Antibody Fv variants against a DUF2442 domain-containing protein

The target is a DUF2442 domain-containing protein: MRTAVVYRTEAQKLKDEFEKANYNDAKDPQFEMCVFSDGKVAQRWLVGSGSCVWWDDIEDLYTVHIYAHPDYGTRVEWSDGKVEQL

The starting Fv, numbered sequentially along each chain: VH: QVQLVESGGGVVRPGRSLRLSCAASGFTLTYGKMNWVRQAPGKGLEWVAYIYLGTGRKYYRDSVKGRFTISRDDSKNTLYLQMNSLRTEDTAVYYCARTKFIESPPSGYQIGMDVWGLGTTVTVSS VL: DIVMTQSPLSLSVTPGEPASISCRSSQSLLDMNGNSKLDWYLQKPGHSPQLLIYLASNRASGVPDRFSGSGSGTEYTLKISRVEAEDVGVYYCMQDIQRPLTFGQGTKLEIK

Structure prediction before any mutation:
């Protein structure tokens, strides 16, 4: 089992006043996730209502929240100390 | 004006190879999921393979695994299907199709195959 | 593999009348969030497939509101409130909850 904390360091800057509420600034994480041994993912949002979402495959999460938004400055900090700047 | 156009189909004998191309226009093959789906004459739709464009991970139906390879060339904005060791049961119209994703915080999900190509015909016969 | 079974396999409808197509799956299509990973496609004669409905009940962009999808778990329905001549073709359901992706065998809709 691995965990990560995900930041969107540039996303808030790209949003109008109504959308900003859904994005934290560079200092605060956007969501965290737990990747289980079978590859399933639990994602907990740290903005808005703070909902939790399940994923059958981390690749779908990366597609939707990371690769679709190359301008958000997404940083993934893994529990083993590895950092992805995406 | 989003479009997918397949090419490279033809008539070949069993055991031969073909490479199908799927040229994308109106959008770029930078992220998401791209599929190959085939339809044998007079039959229904059958999924063949897809690729996650972000990571390059590829998945195939069992009957083509080891014989077919899905790939893409970002510089040409083109998806490929390399088909080796062709069999008569591979005879079909081959479509490429884009799987669309939506981010809707706090969730995201797939919308299905929202853009399909016109199809290219592969005939494998003696 | 998840088997998708459509009924009827063919139907003939008078223009302006409703139509209903059912799709059953051999396993639940609900993901862990409660979303049904079920799409509906239409293939018009001589054309490639087009997406009609995603996640069981959501209309794709540009699809007329006379098309509606419903169902959950293993049973799903596509309804056309008033069939028009342009609705002729073969309708397919498809699941994307697990690989391999699988389609129903198709339902041919004709105008009477």

All structures here, and every verdict on whether a mutation helps, hurts or leaves binding alone, come from computation rather than measurement.

1. VL N33→I reduces predicted binding. In the parent sequence, this CDR-L1 asparagine rests against target W54 and hydrogen-bonds to its backbone. Isoleucine has no polar side-chain group, so losing that bond is the likely cost, although the variant cannot be placed reliably enough to confirm it.

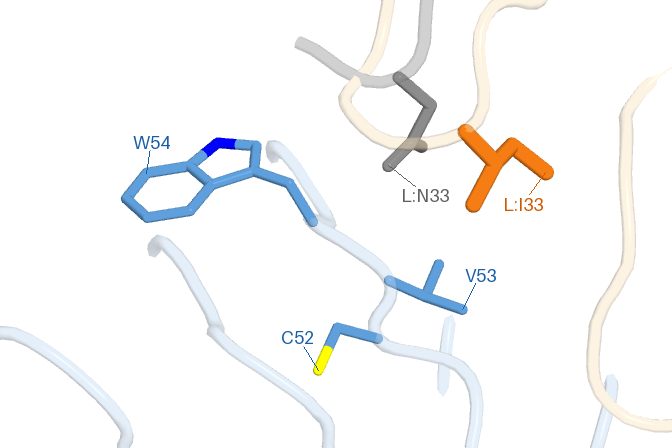
VL N33→I beside target C52, V53 and W54, with the old side chain in gray, the new one in orange and target residues in blue. These views use one predicted model apiece and draw its polar contacts as dashes; some don't hold up in repeat predictions, and the text doesn't count them.

2. VL I97→L leaves predicted binding essentially unchanged. Both isomers only graze target D56 from CDR-L3, so moving the branch point presumably has little to act on. The parent sequence keeps isoleucine.

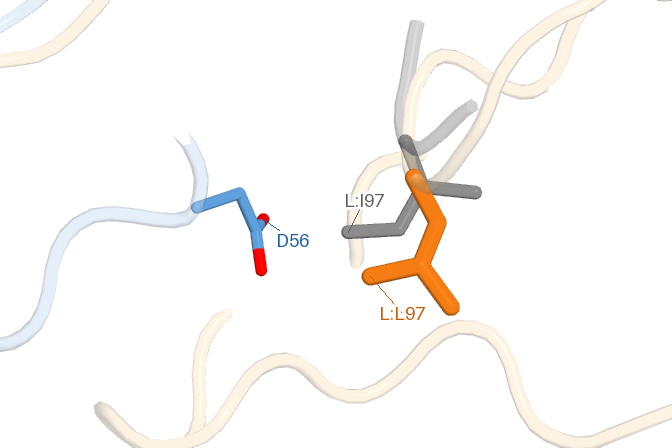
VL I97→L next to target D56.

3. With VH Y52→H, the modelled interaction gets weaker. The CDR-H2 tyrosine lies against target E59 and D60, both helical residues, and hydrogen-bonds to D60. Histidine's placement is uncertain; it is also aromatic and polar, but may be too short to make the same bond.

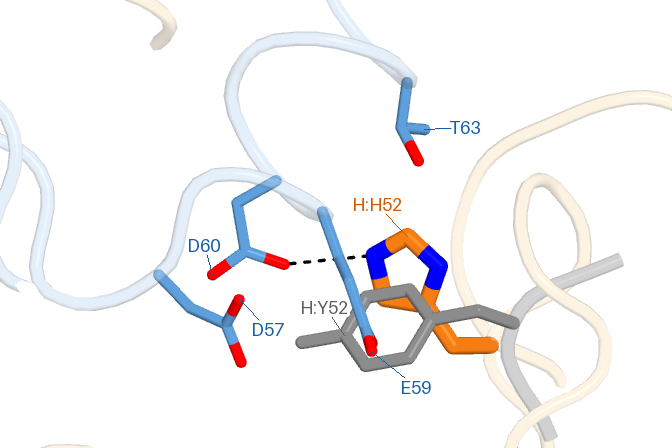
VH Y52→H with target D57, E59, D60 and T63.

4. VL N33→W lowers predicted binding. A second indole beside target W54 could stack in principle, but no dependable arrangement emerges. Extra ring surface seems a poor substitute for a small amide that reaches the target backbone.

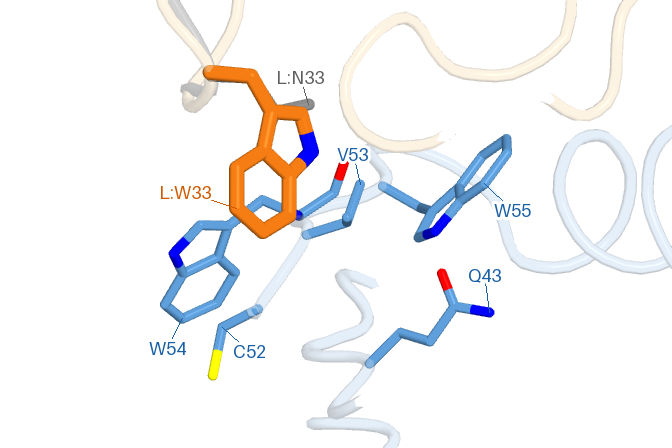
VL N33→W laid onto the parent's pose, near target Q43, V53, W54 and W55.

5. Combining VH Y59→R, S107→F and G108→M weakens the modelled interaction. All three original residues sit at the fringe of the interface: VH Y59 by target D57 and E59, VH S107 by target W45, V53 and H65, and VH G108 by target V64. Two bulkier side chains could crowd CDR-H3, but without a trustworthy structure the contacts do not identify a cause.

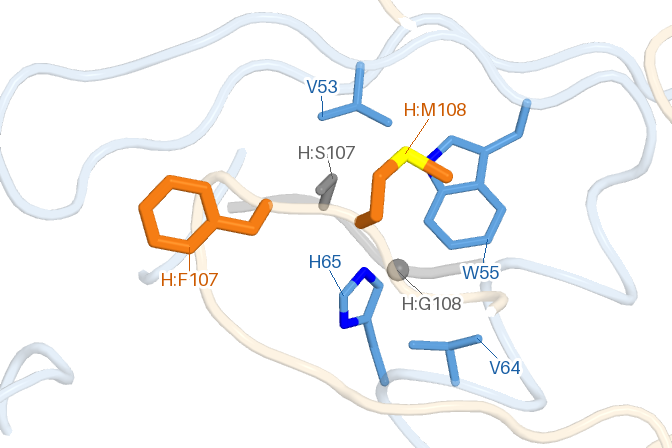
VH S107→F and G108→M among target V53, W55, V64 and H65.

6. Predicted binding falls with VH Y52→L. Leucine offers hydrophobic bulk but cannot replace the hydrogen bond to target D60, and where it settles is unclear. Taken with step 3, this suggests that the site values tyrosine's combination of reach, ring and hydroxyl.

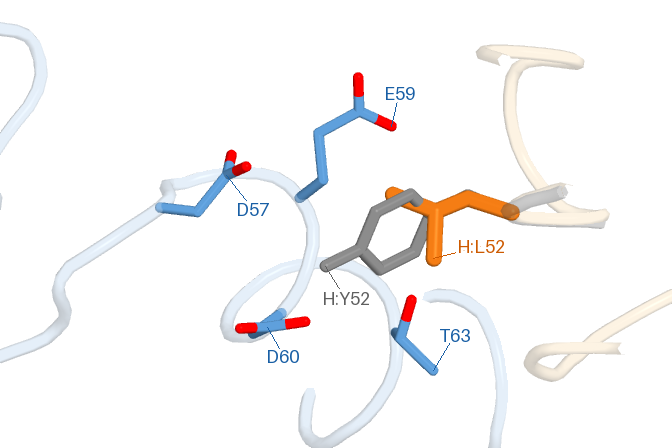
VH Y52→L superimposed on the parent's pose, with target D57, E59, D60 and T63.

7. VH Y31→L gives a weaker modelled interaction, so the starting Fv is still the parent sequence. This CDR-H1 tyrosine leans on the helical target residues Y67 and A68. Leucine's contacts are unresolved, but it plausibly covers that patch less well than a broad aromatic ring does.

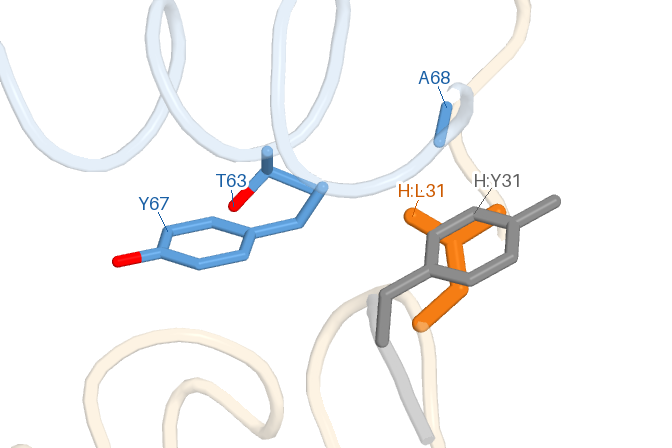
VH Y31→L alongside target T63, Y67 and A68.

8. VH P106→H improves predicted binding by a wide margin and is carried into the parent sequence. The CDR-H3 proline sits against target W45 and hydrogen-bonds to it through its own backbone. Histidine keeps both interactions, adds a backbone hydrogen bond to target S51, contacts target N22 and V47, and bonds to the N22 backbone. Elsewhere, VH P105 now meets target N22, and VL K37 forms a salt bridge with target D56. A larger, polar ring on a less constrained backbone probably lets the loop engage more of this surface.

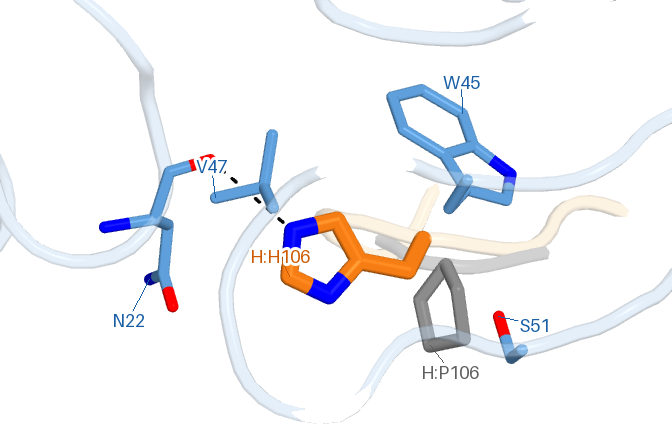
VH P106→H with target N22, W45, V47 and S51.

9. VL N33→Y makes the modelled interaction much weaker than that of the new parent sequence. No reliable geometry is available for the tyrosine, but its hydroxyl lies much farther out than asparagine's amide and probably cannot reproduce the bond to the target W54 backbone. Isoleucine, tryptophan and tyrosine all lose here, which points to a need for a compact polar side chain.

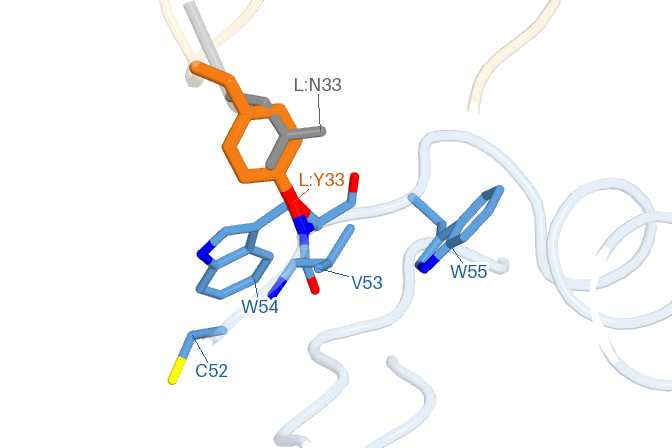
VL N33→Y near target C52, V53, W54 and W55.

10. Together, VH Y52→D, F101→L and E103→D sharply reduce predicted binding. In the parent's CDR-H3, F101 covers target D60, T63 and V64. VH E103 forms a salt bridge with target R8, contacts target V64 and hydrogen-bonds to target H65 and H69. The variant has no well-defined binding mode. Shrinking both residues could cost those contacts, and aspartate at VH 52 could repel target E59 and D60, but this step cannot apportion the loss.

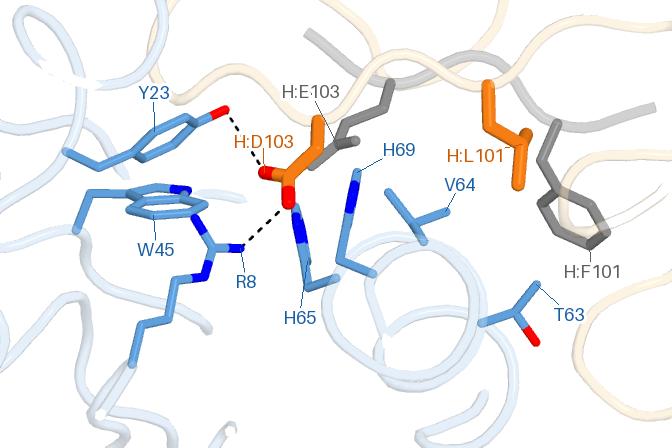
VH F101→L and E103→D with target R8, T63, V64, H65 and H69.

11. VH G32→R and G54→P, made along with VL R99→H, leave the modelled interaction far weaker. The two glycines only skim target T63 and Y67 respectively, while VL R99 pairs with the charge of target D57. The new residues cannot be located with confidence. Crowding, a strained CDR-H2 backbone and a lost salt bridge are all possible explanations.

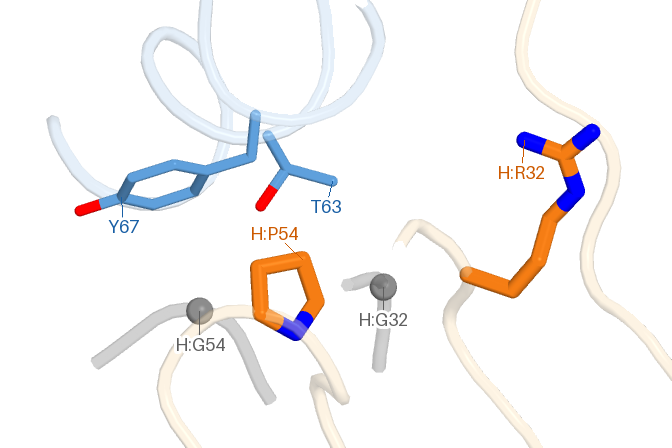
VH G32→R and G54→P beside target T63 and Y67.

12. On its own, VH E103→D reduces predicted binding. Aspartate still touches and hydrogen-bonds to target H69, but gives up target R8, V64 and H65. VH H106 also loses its hold on target N22 and its packing against target W45. Since the charge is the same, glutamate's extra methylene appears to matter, both for reaching its partners and for seating the rest of the loop.

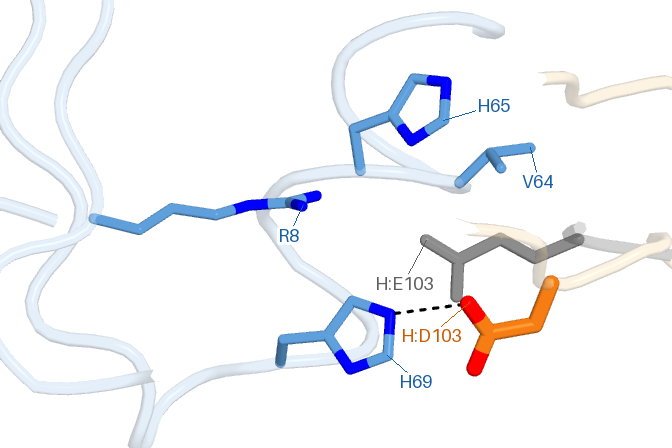
VH E103→D facing target R8, V64, H65 and H69.

13. The modelled interaction weakens with VH Y52→R, E103→V and G108→M. The arginine forms salt bridges with target D57 and D60, and the methionine lies against target D60 and V64. The valine contacts target T63 and V64 but has none of glutamate's polar links. The binder also shifts, moving VH Y31 off target Y67 and A68 and onto E59, D60 and T63. New salt bridges evidently do not guarantee a net gain, though the arginine's own effect cannot be separated from the others.

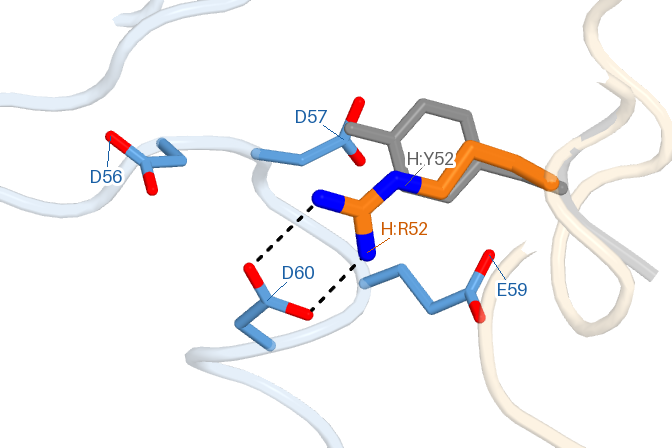
VH Y52→R with target D56, D57, E59 and D60, the parent binder overlaid on the variant's pose.

14. VH P105→G strengthens the modelled interaction and joins the parent sequence. Proline's contact with target N22 disappears, and glycine merely brushes target H65. The neighbours rearrange: VH H106 lets go of target N22 and V47 but gains a side-chain hydrogen bond to target S51 and a backbone one to target H65, while VH S107 settles against target V53. The benefit therefore looks indirect, with a more flexible backbone letting adjacent residues fit better.

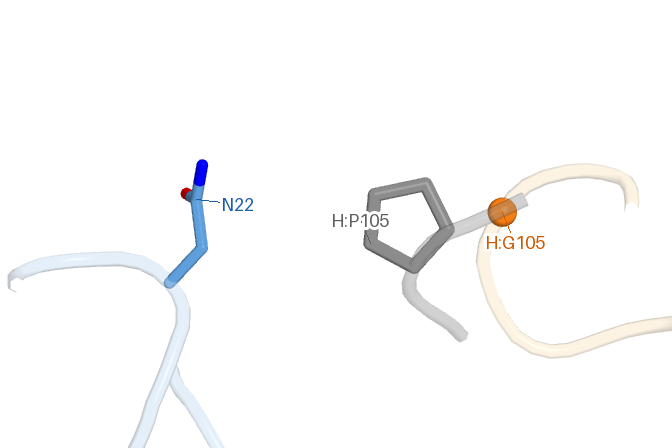
VH P105→G next to target N22.

15. Predicted binding improves with VH T55→S, Y59→L and F101→Y, and all three are kept. VH Y101 preserves phenylalanine's contacts with target D60, T63 and V64 and adds a hydrogen bond to D60. VH S55 loses threonine's packing against target E59 and Y67 but bonds to E59 through both side chain and backbone, joined by the backbone of VH G54. VH L59 makes no lasting contact. The salt bridge from VL R99 to target D57 is lost, as is a close approach of like charges between VL D31 and target D56. Extra hydrogen bonds to the acidic helix plausibly explain the gain, but no single mutation can be credited.

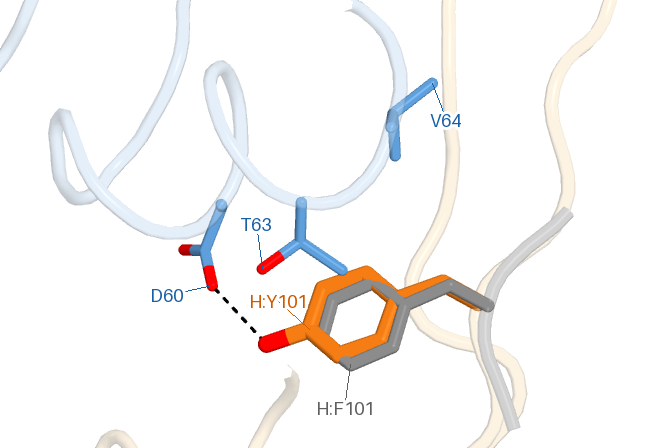
VH F101→Y against target D60, T63 and V64.

The best design of the series carries VH T55→S, Y59→L, F101→Y, P105→G and P106→H: VH: QVQLVESGGGVVRPGRSLRLSCAASGFTLTYGKMNWVRQAPGKGLEWVAYIYLGSGRKLYRDSVKGRFTISRDDSKNTLYLQMNSLRTEDTAVYYCARTKYIESGHSGYQIGMDVWGLGTTVTVSS VL: DIVMTQSPLSLSVTPGEPASISCRSSQSLLDMNGNSKLDWYLQKPGHSPQLLIYLASNRASGVPDRFSGSGSGTEYTLKISRVEAEDVGVYYCMQDIQRPLTFGQGTKLEIK

Its predicted binding is much stronger than that of the starting Fv, and its interface is modelled with moderate confidence.

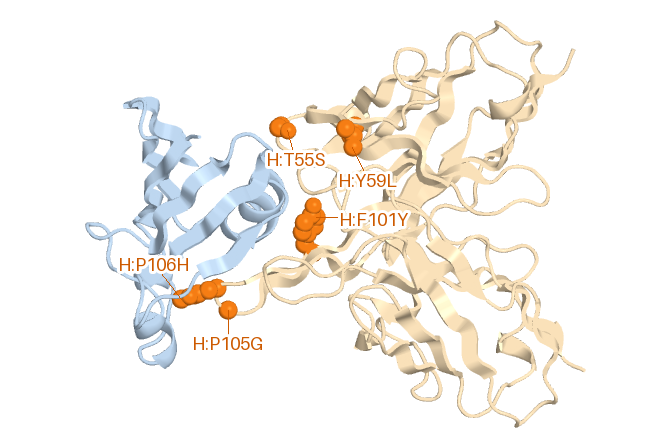
The whole final complex, with the target in pale blue, the binder in pale orange and side chains that differ from the start as orange spheres.

For this target, the predictions favor a binder that combines aromatic packing with hydrogen bonds along the helical surface from E59 to A68. Tyrosines at VH 52 and 101 both bond to target D60, and VH Y31 covers target T63, Y67 and A68. A small hydroxyl residue at VH 55 serves target E59, while VH R57 and VL K37 supply positive charge for target D56, D57 and E59.

In CDR-H3, they favor the full length of glutamate at VH 103 to reach target H65 and H69, histidine at VH 106 by target W45 and S51, and a flexible glycine at VH 105. On VL, asparagine at 33 is preferred for the backbone of target W54.

They disfavor hydrophobic or bulky aromatic residues at VL 33, histidine or leucine at VH 52, leucine at VH 31 and a shorter acid at VH 103. Enlarging the small fringe residues at VH 32, 54, 107 and 108 also accompanies weaker predicted binding, though that evidence comes only from combined mutations.